The binder covers a largely helical surface of a DUF1844 domain-containing protein from Actinomycetota, where nonpolar side chains lie among charged and polar ones. It is an 86-residue minibinder with two helices. All structures here are computed rather than measured, as is every verdict on whether a change strengthens, weakens or preserves binding.

Target sequence: MSDPDPMTDGPTEEEMRAYLESLRSAQPVEIIVQSFGILATASEVKLGREDARVLIDGMAALLDATEDRMPSEITERMRQTVSQLQLAQVQAERDEAAAGADTDTMREQPPPSQPQQQEQQSDAASRLWIPGRD

Starting binder sequence: SRLERKLARLKARRKALKKRKKELEKQIAALEKEMEENPDSPNYEKMYIELLALLLDYYLAHYGVPALKFLEDQTEKKIAAEKAAQ

Co-folded model of the target and the binder:
């Protein structure tokens, strides 16, 4: 039974039904934890852009709305992730503002966004968001 | 250059995160099996909280690995652009 369009070759009706049944049976915290991972990833690849702020604020709002219904051990970790993304976004916005200021005022030189200092800042934010150390 | 050091750090983070992801998969599977075999354990709630912590770390790694690759690719483009501009 061939699919006439590979780009629309999504799940079958039976696969979708099974997926929806699994969502129905899953605990909300399990779904929230998975969704949090997706939002954190999207935020990281968008850092510095205004739309990254939308996602980071959405993560904080999700926690604010739900944290009293989830174990505190989990919400503490999730809050740490949000805090680190917030810090990384502020730094990324500063880096972009410094680069753009060259066109508005005479900031002397382009020292380069090559960025000897920025690497140190990025390092700290990355260490907390994706520790990867294990 | 600085960008090249950043690229090296991103690659090292992705390699470590891939290893961590595989470790988490094993830990999650083992804990899920223990919980399934012991539904009446007095420690069941504690095991579930541990499972949620592992799942949080797992999803951060699962999505983080491709995110780091994406950031590596962007950094490589910046390096190439700098070399072209000399």
């Amino acid at each position: 039974m061939s699919d006439p369009d590979p780009m629309t070759d999504g799940p079958t009706e039976e696969e979708m039904r099974a997926y929806l049944e699994s969502l129905r049976s899953a605990q909300p915290v399990e779904i929230i934890v998975q969704s949090f991972g997706i939002l954190a990833t999207a935020s990281e690849v968008k850092l510095g852009r205004e739309d990254a702020r939308v996602l980071i604020d959405g993560m904080a709002a999700l926690l604010d709305a739900t944290e009293d219904r989830m174990p505190s051990e989990i919400t503490e970790r999730m809050r740490q992730t949000v805090s680190q993304l917030q810090l990384a976004q502020v730094q990324a916005e500063r880096d972009e503002a410094a680069a753009g200021a060259d066109t508005d005022t005479m900031r002397e030189q382009p020292p380069p966004s090559q960025p000897q200092q920025q690497e140190q800042q990025s390092d700290a934010a990355s260490r907390l968001w994706i520790p990867g150390r294990d | 250059s600085r960008l090249e050091r950043k690229l090296a750090r991103l690659k090292a983070r992705r390699k470590a995160l891939k290893k961590r992801k595989k470790e988490l998969e094993k830990q999650i599977a083992a804990l899920e099996k223990e919980m399934e075999e012991n539904p009446d354990s007095p420690n069941y709630e504690k095991m579930y909280i541990e499972l949620l912590a592992l799942l949080l770390d797992y999803y951060l790694a699962h999505y983080g690995v491709p995110a780091l690759k994406f950031l590596e690719d962007q950094t490589e483009k910046k390096i190439a652009a700098e070399k072209a501009a000399q």

In the starting model, the binder's second helix supplies most of the interface. Binder Y48, I49, L52 and L56 lie over a patch formed by target V29, E30, V33, P71, E73, I74, R77 and M78. Binder Y59, Y63, F70 and L71 continue along the target helix from V33 to V45. Salt bridges join binder D57 to target R77 and binder R13 to target E44, and the first helix also meets the target's C-terminal tail. All changes are made in the binder, and each variant is compared with the parent, the best design at that point.

For K6Y, in the first helix, the predicted binding outlook is neutral. The lysine has no consistent partner, whereas the tyrosine rests against target M106 as the binder repositions. M106 belongs to the tail, whose sequence suggests flexibility, so a contact there may be worth little. The parent is kept.

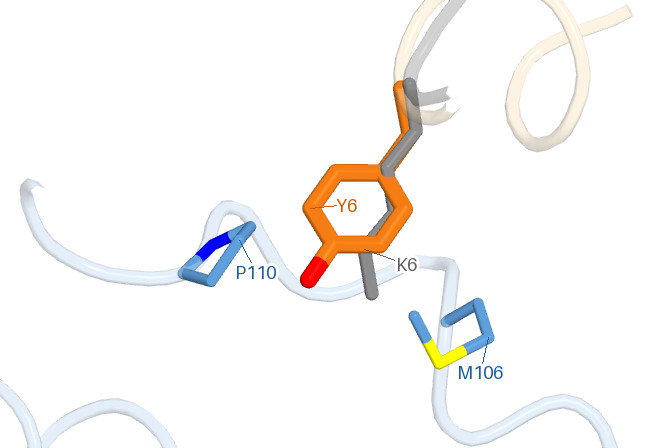
K6Y near target M106 and P110, with the old side chain in gray (overlaid on the new pose), the new one in orange and target residues in blue. Here and below, any dashes link polar atoms that lie close in one sampled model; some don't hold up in repeat predictions, and the text doesn't count them.

Taken together, L3Y and A53Q appear to favor binding in the prediction. Position 3, in the first helix, makes no lasting contact as either residue. In the second helix, A53 only grazes target I74 and R77, while the longer glutamine lies against target E73, a reasonable neighbor for a polar amide. The binder also moves, and L56 takes over from L52 against target I74. The new contacts offer a plausible explanation, but neither change is tested alone. Both are carried forward.

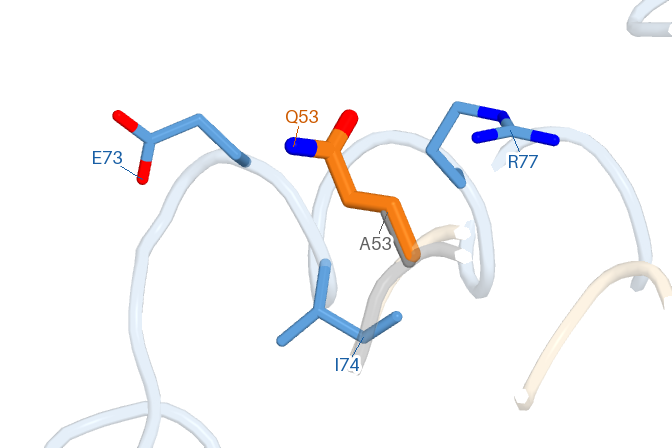
A53Q with target E73, I74 and R77, the earlier binder overlaid on the new pose.

The computed affinity of the E32K variant comes out about even with the parent's. Reversing this first-helix charge removes a salt bridge to target R127, and the lysine finds no replacement, although binder Y48 picks up target V29. Either that gain compensates or the bridge to the tail contributes little. E32 stays.

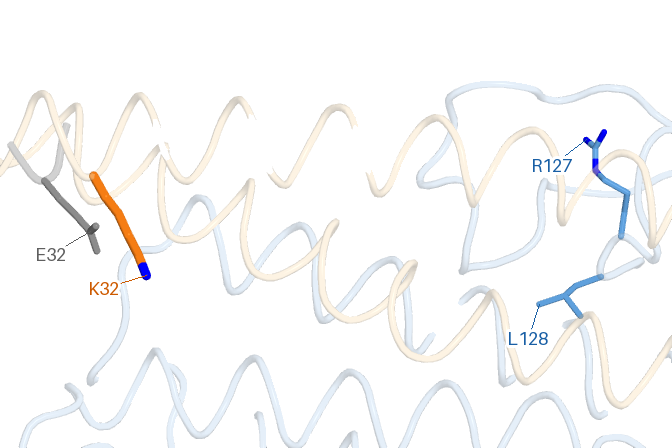
E32K with target R127 and L128.

Against the target, the variant with L17A and I49T is predicted to perform better than the parent. A17, in the first helix, meets target P115, where the leucine had no regular contact. T49 keeps the isoleucine's partners, target P71 and E73, and its smaller, partly polar side chain may suit a spot beside a carboxylate. In the adjusted pose, binder Y48 gains target V29 and binder L56 reaches target F36. Better seating on these nonpolar residues could explain the gain, which belongs to the pair. This variant becomes the parent.

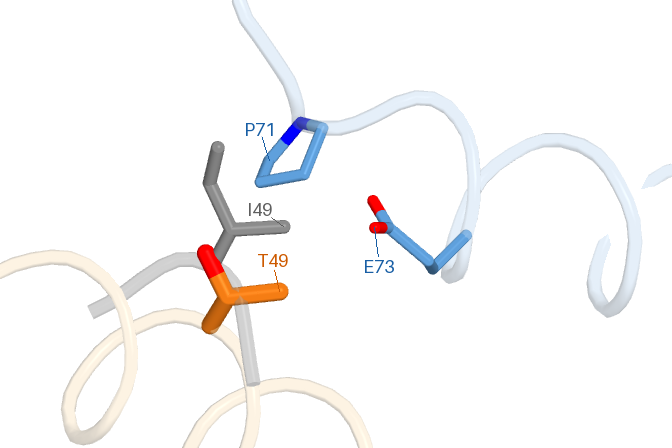
I49T with target P71 and E73.

For L31I with L60I, the predicted outlook is negative. Position 31, in the first helix, stays clear of the target. L60, in the second, brushes target G37, A40 and T81, while I60 brushes T81 and the tail residues I130 and P131. Such light contacts do not readily explain the loss, though isoleucine's branch near the backbone suits helices less well than leucine's shape does. Both leucines are retained.

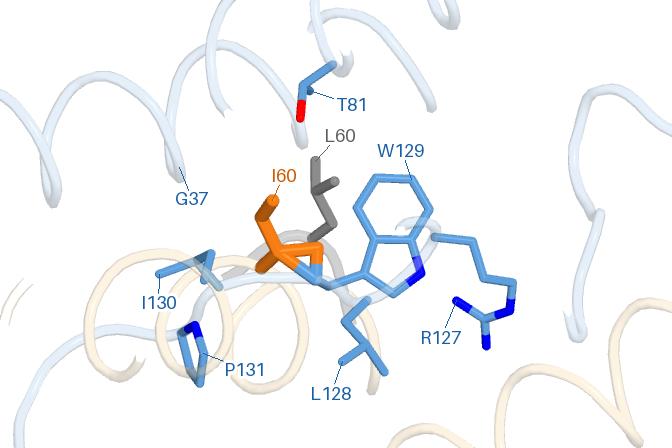
L60I with target G37, T81 and the stretch from R127 to P131.

As a pair, R13Y and D57P appear to disfavor modelled binding strongly. In the parent, R13 forms a salt bridge with target E44, and D57 pairs with target R77 and R127. The variant cannot be placed reliably on the target, so its contacts are unknown. Both charges are gone, and a proline, lacking a backbone amide hydrogen, probably distorts the main binding helix. The pair is dropped.

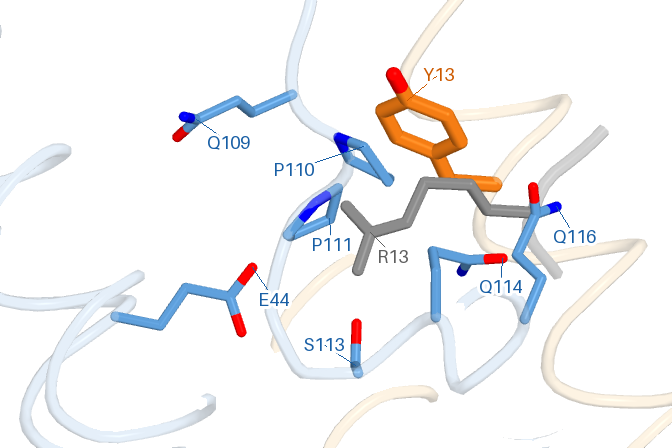
R13Y with target E44 and tail residues including Q109, P110 and Q114.

The predicted affinity of the variant carrying A29F and E50D is roughly level with the parent's. Neither position 29 in the first helix nor position 50 in the second engages the target, before or after. The added ring and the shortened acid presumably have nothing to act on, and the parent stands.

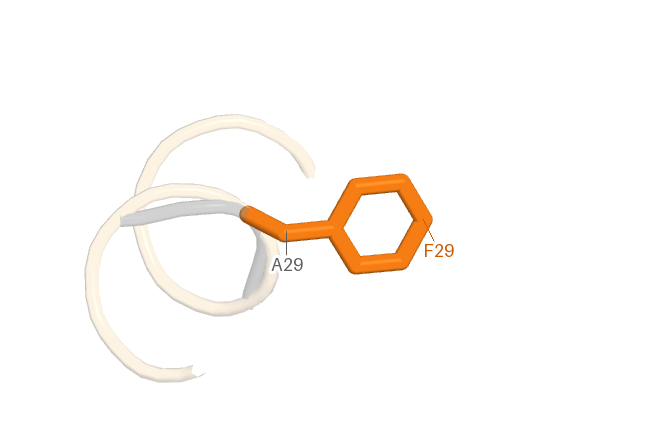
A29F, with the earlier binder overlaid on the new pose and no target residue near enough to be drawn.

The A67G variant is expected to perform better against the target than the parent. Alanine and glycine at this second-helix position both make only glancing contact with target T41 and V45, yet the binder adopts a different pose. Glycine usually costs helix stability, but removing the methyl group may let the two helices approach more comfortably across the interface. The contacts at position 67 do not establish this, although the gain can be assigned to this single change. It is carried forward.

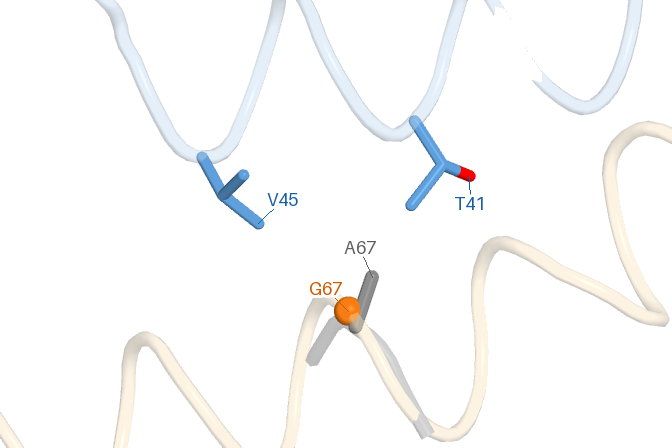
A67G with target T41 and V45.

For E45D with K77E, the computed outlook is neutral. Both binder positions are in the second helix, and neither has a persistent target partner in either design. Shortening one side chain and reversing the charge of the other seem to be tolerated away from the interface. Neither change is adopted.

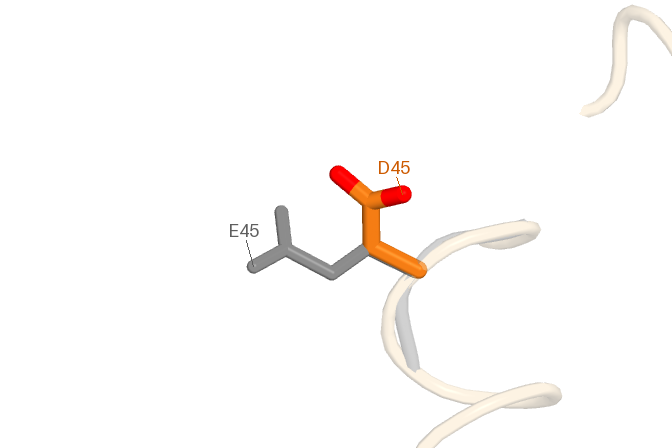
E45D, with the earlier binder overlaid on the new pose and no target residue within drawing range.

In combination, L55Y and D57N appear to disfavor predicted binding. L55 only skims target E30 and V33, and the tyrosine makes fuller contact with E30. However, the neutral N57 offers target R77 a hydrogen bond in place of a salt bridge, and binder Y48 loses target V29. The weaker pairing with the arginine is a likely cost, though the tyrosine may contribute by displacing the helix. The parent is kept.

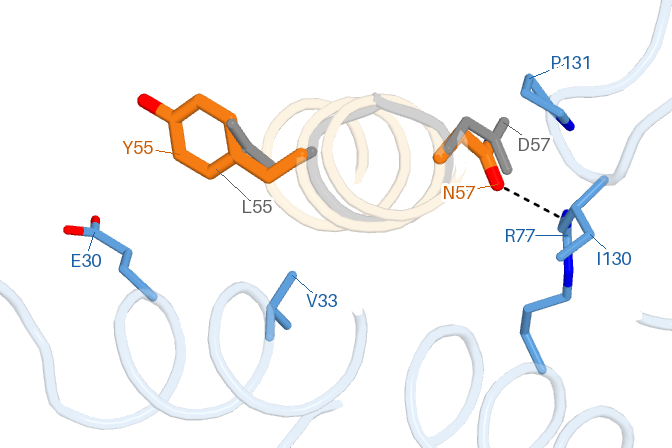
D57N and L55Y with target E30, V33 and R77, the earlier binder overlaid on the new pose.

The modelled affinity of the variant with Y59H and Y63I falls far behind the parent's. H59 still lies against target V33 and Q34, with a smaller ring. Y63 spans target Q34, G37, I38 and T41, hydrogen-bonding to Q34 and making a backbone hydrogen bond with T41, whereas I63 keeps only the packing against I38 and T41. A flat ring can cover the surface left open by a glycine, and isoleucine probably lacks the reach. Both tyrosines stay.

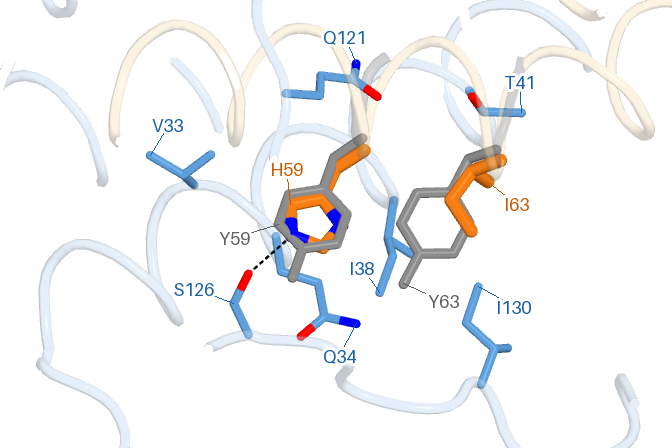
Y63I and Y59H with target V33, Q34, I38 and T41, the earlier binder overlaid on the new pose.

Against the target, the variant with T49L and L71D is predicted to perform far worse than the parent. L49 touches target P71 and E73 just as the threonine does. Binder L71 lies against target E44 and V45, and aspartate replaces that packing with a negative charge close to E44. The binder takes up another pose. Repulsion and lost nonpolar contact are the likelier causes, although the changes are not separated. Neither is kept.

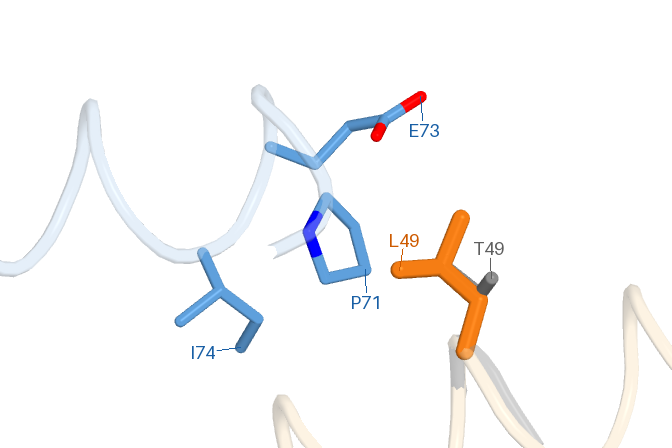
T49L with target P71, E73 and I74, the earlier binder overlaid on the new pose.

For Y48N with Y59Q, the predicted outlook is strongly negative. Y48 covers target V29 and E30 and hydrogen-bonds to E30, but the short asparagine merely grazes target Q27. Q59 remains beside target V33 and Q34 without a ring to lay on them. The binder docks differently, plausibly because both sites lose broad aromatic surfaces. The parent is unchanged.

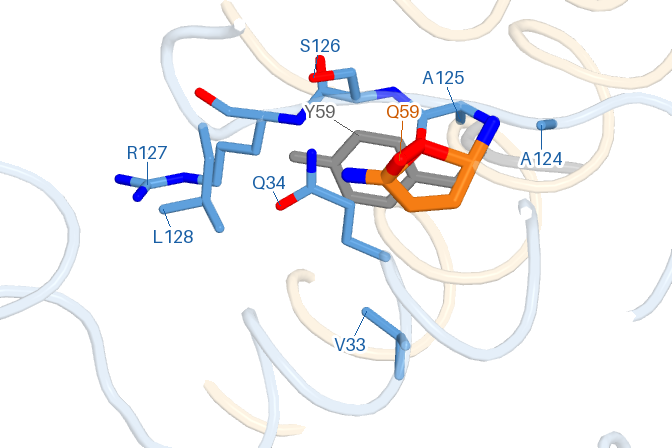
Y59Q with target V33, Q34 and residues A124 to L128, the earlier binder overlaid on the new pose.

Together, Y48F and L56R appear to disfavor binding heavily in the model. F48 contacts target Q27, V29 and E30 but has no hydroxyl for the hydrogen bond. L56 sits among target V33, F36, I74 and M78. The arginine instead hydrogen-bonds to the backbone of target E73 and I74 and lies against M78 and the like-charged R77. Binder T49, L52 and Y63 also lose contacts, though L52 gains target E30. The new hydrogen bonds seem a poor exchange for a filled hydrophobic pocket, and the pair is discarded.

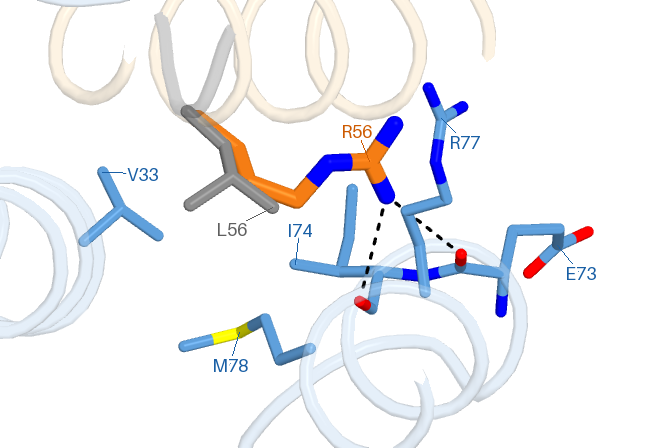
L56R with target V33, E73, I74, R77 and M78, the earlier binder overlaid on the new pose.

The computed affinity of the variant with L56I and Y63M comes out far behind the parent's. I56 keeps target V33 and I74 and meets R77, but loses F36 and M78. M63 retains only packing against target T41, without the tyrosine's hydrogen bonds. Binder L52 also leaves target P71, and binder G64 loses its backbone hydrogen bond with T41. Hydrophobicity without the matching shape seems insufficient, and the parent is retained.

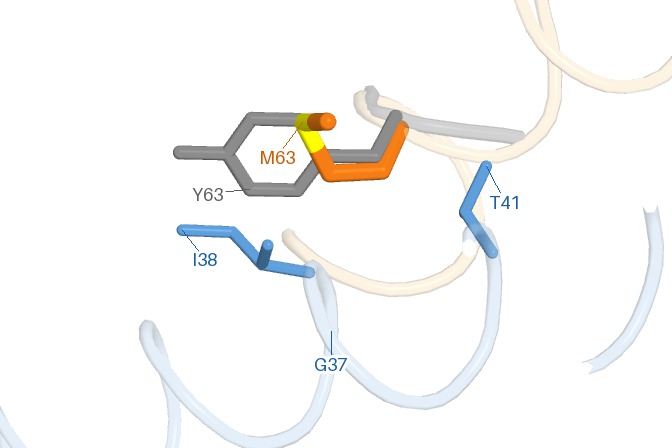
Y63M with target G37, I38 and T41, the earlier binder overlaid on the new pose.

The variant with Y59E and L68A is expected to perform far worse against the target than the parent. E59 still touches target V33 and Q34, but puts a charge beside the valine. A68 gives up the leucine's faint contact with target E44. Meanwhile binder Y63 separates from Q34, and binder Y48 from target V29. Since L68 contributes little direct contact, the missing ring is the stronger suspect, perhaps because it helps seat its neighbors. Neither change is adopted.

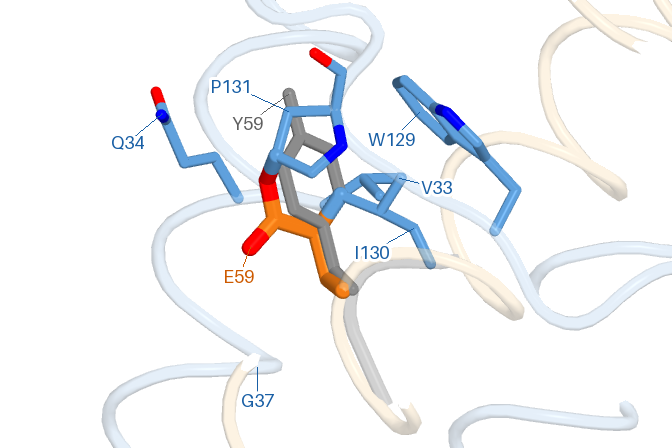
Y59E with target V33, Q34, G37 and residues W129 to P131, the earlier binder overlaid on the new pose.

For L55K with Y59T, the modelled outlook is strongly negative. Position 55 remains marginal, with the lysine just reaching target V33. T59 contacts target V33, Q34 and G37 and even hydrogen-bonds to the Q34 backbone. Yet binder Y48 loses target V29, T49 loses target P71, and Y63 loses its hydrogen bond to Q34. Local gains by a small residue apparently fail to offset poorer seating along the helix. The parent stands.

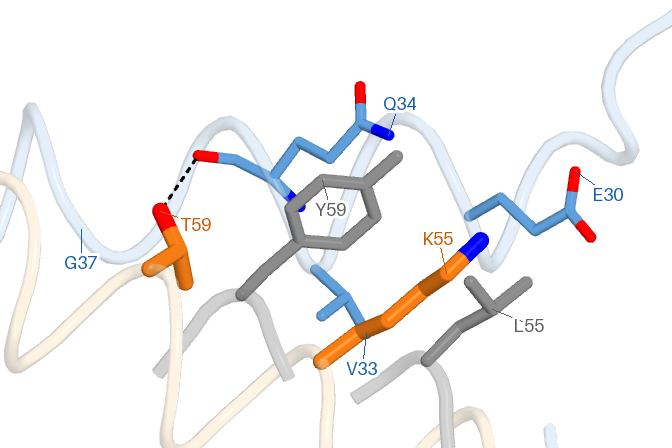
Y59T and L55K with target E30, V33, Q34 and G37.

Taken as a pair, L55W and L56W appear to disfavor predicted binding sharply. W55 has only a slight contact with target V33. W56 keeps all the leucine's partners and adds target T81, but binder Y48 loses target V29 and binder G64 loses its backbone hydrogen bond with target T41. The bulky rings may prop the helix away from its other contacts. Both leucines are kept.

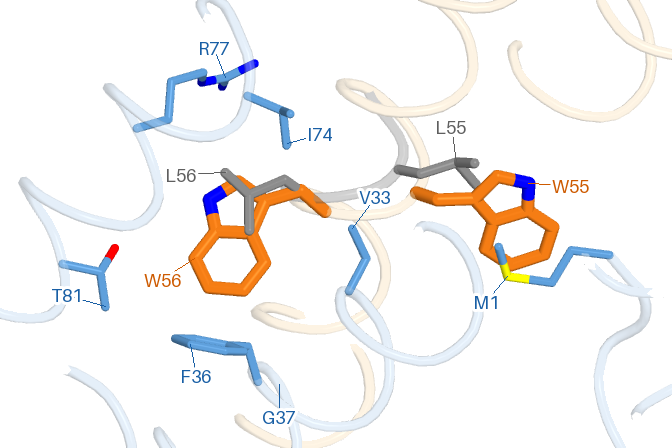
L56W and L55W with target residues including V33, F36, I74, R77 and T81.

The best design overall carries L3Y, L17A, I49T, A53Q and A67G. It is predicted to bind far better than the starting binder, and its interface is modelled with confidence.

Final binder sequence: SRYERKLARLKARRKAAKKRKKELEKQIAALEKEMEENPDSPNYEKMYTELLQLLLDYYLAHYGVPGLKFLEDQTEKKIAAEKAAQ

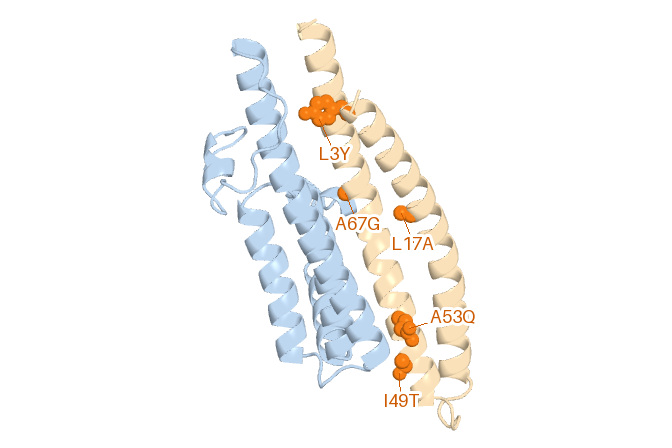
The final complex, with the target in pale blue, the binder in pale orange and side chains that differ from the start as orange spheres.

For this target, the predictions favor a binder with one continuous helix seated from target V29 to V45. At its center they favor leucine at binder position 56, in the pocket of target V33, F36, I74 and M78, with L52 alongside on target V29 and P71. They favor tyrosines at binder position 48 for target V29 and E30, at 59 for V33 and Q34, and at 63 for the surface from Q34 to T41. Every variant replacing L56 or one of these tyrosines is predicted to fare far worse, although each carries a second change, so the individual costs are inferred.

Beside the ring at 63, the models favor very small residues: binder G64 makes a backbone hydrogen bond with target T41, and glycine is preferred to alanine at 67. Binder F70 and L71 supply nonpolar cover for target V45. At the margins, the favored design sets an acid at 57 against target R77, an arginine at 13 against target E44, and a modest threonine at 49 against target P71 and E73.

The predictions argue against like charges near target E44 or R77, proline within the binding helix, smaller substitutes for the tyrosines, and charge, extra bulk or altered branching at position 56. Contacts with the target's tail show no clear benefit by themselves, and a new local contact seems worth little if the rest of the helix loses its seat.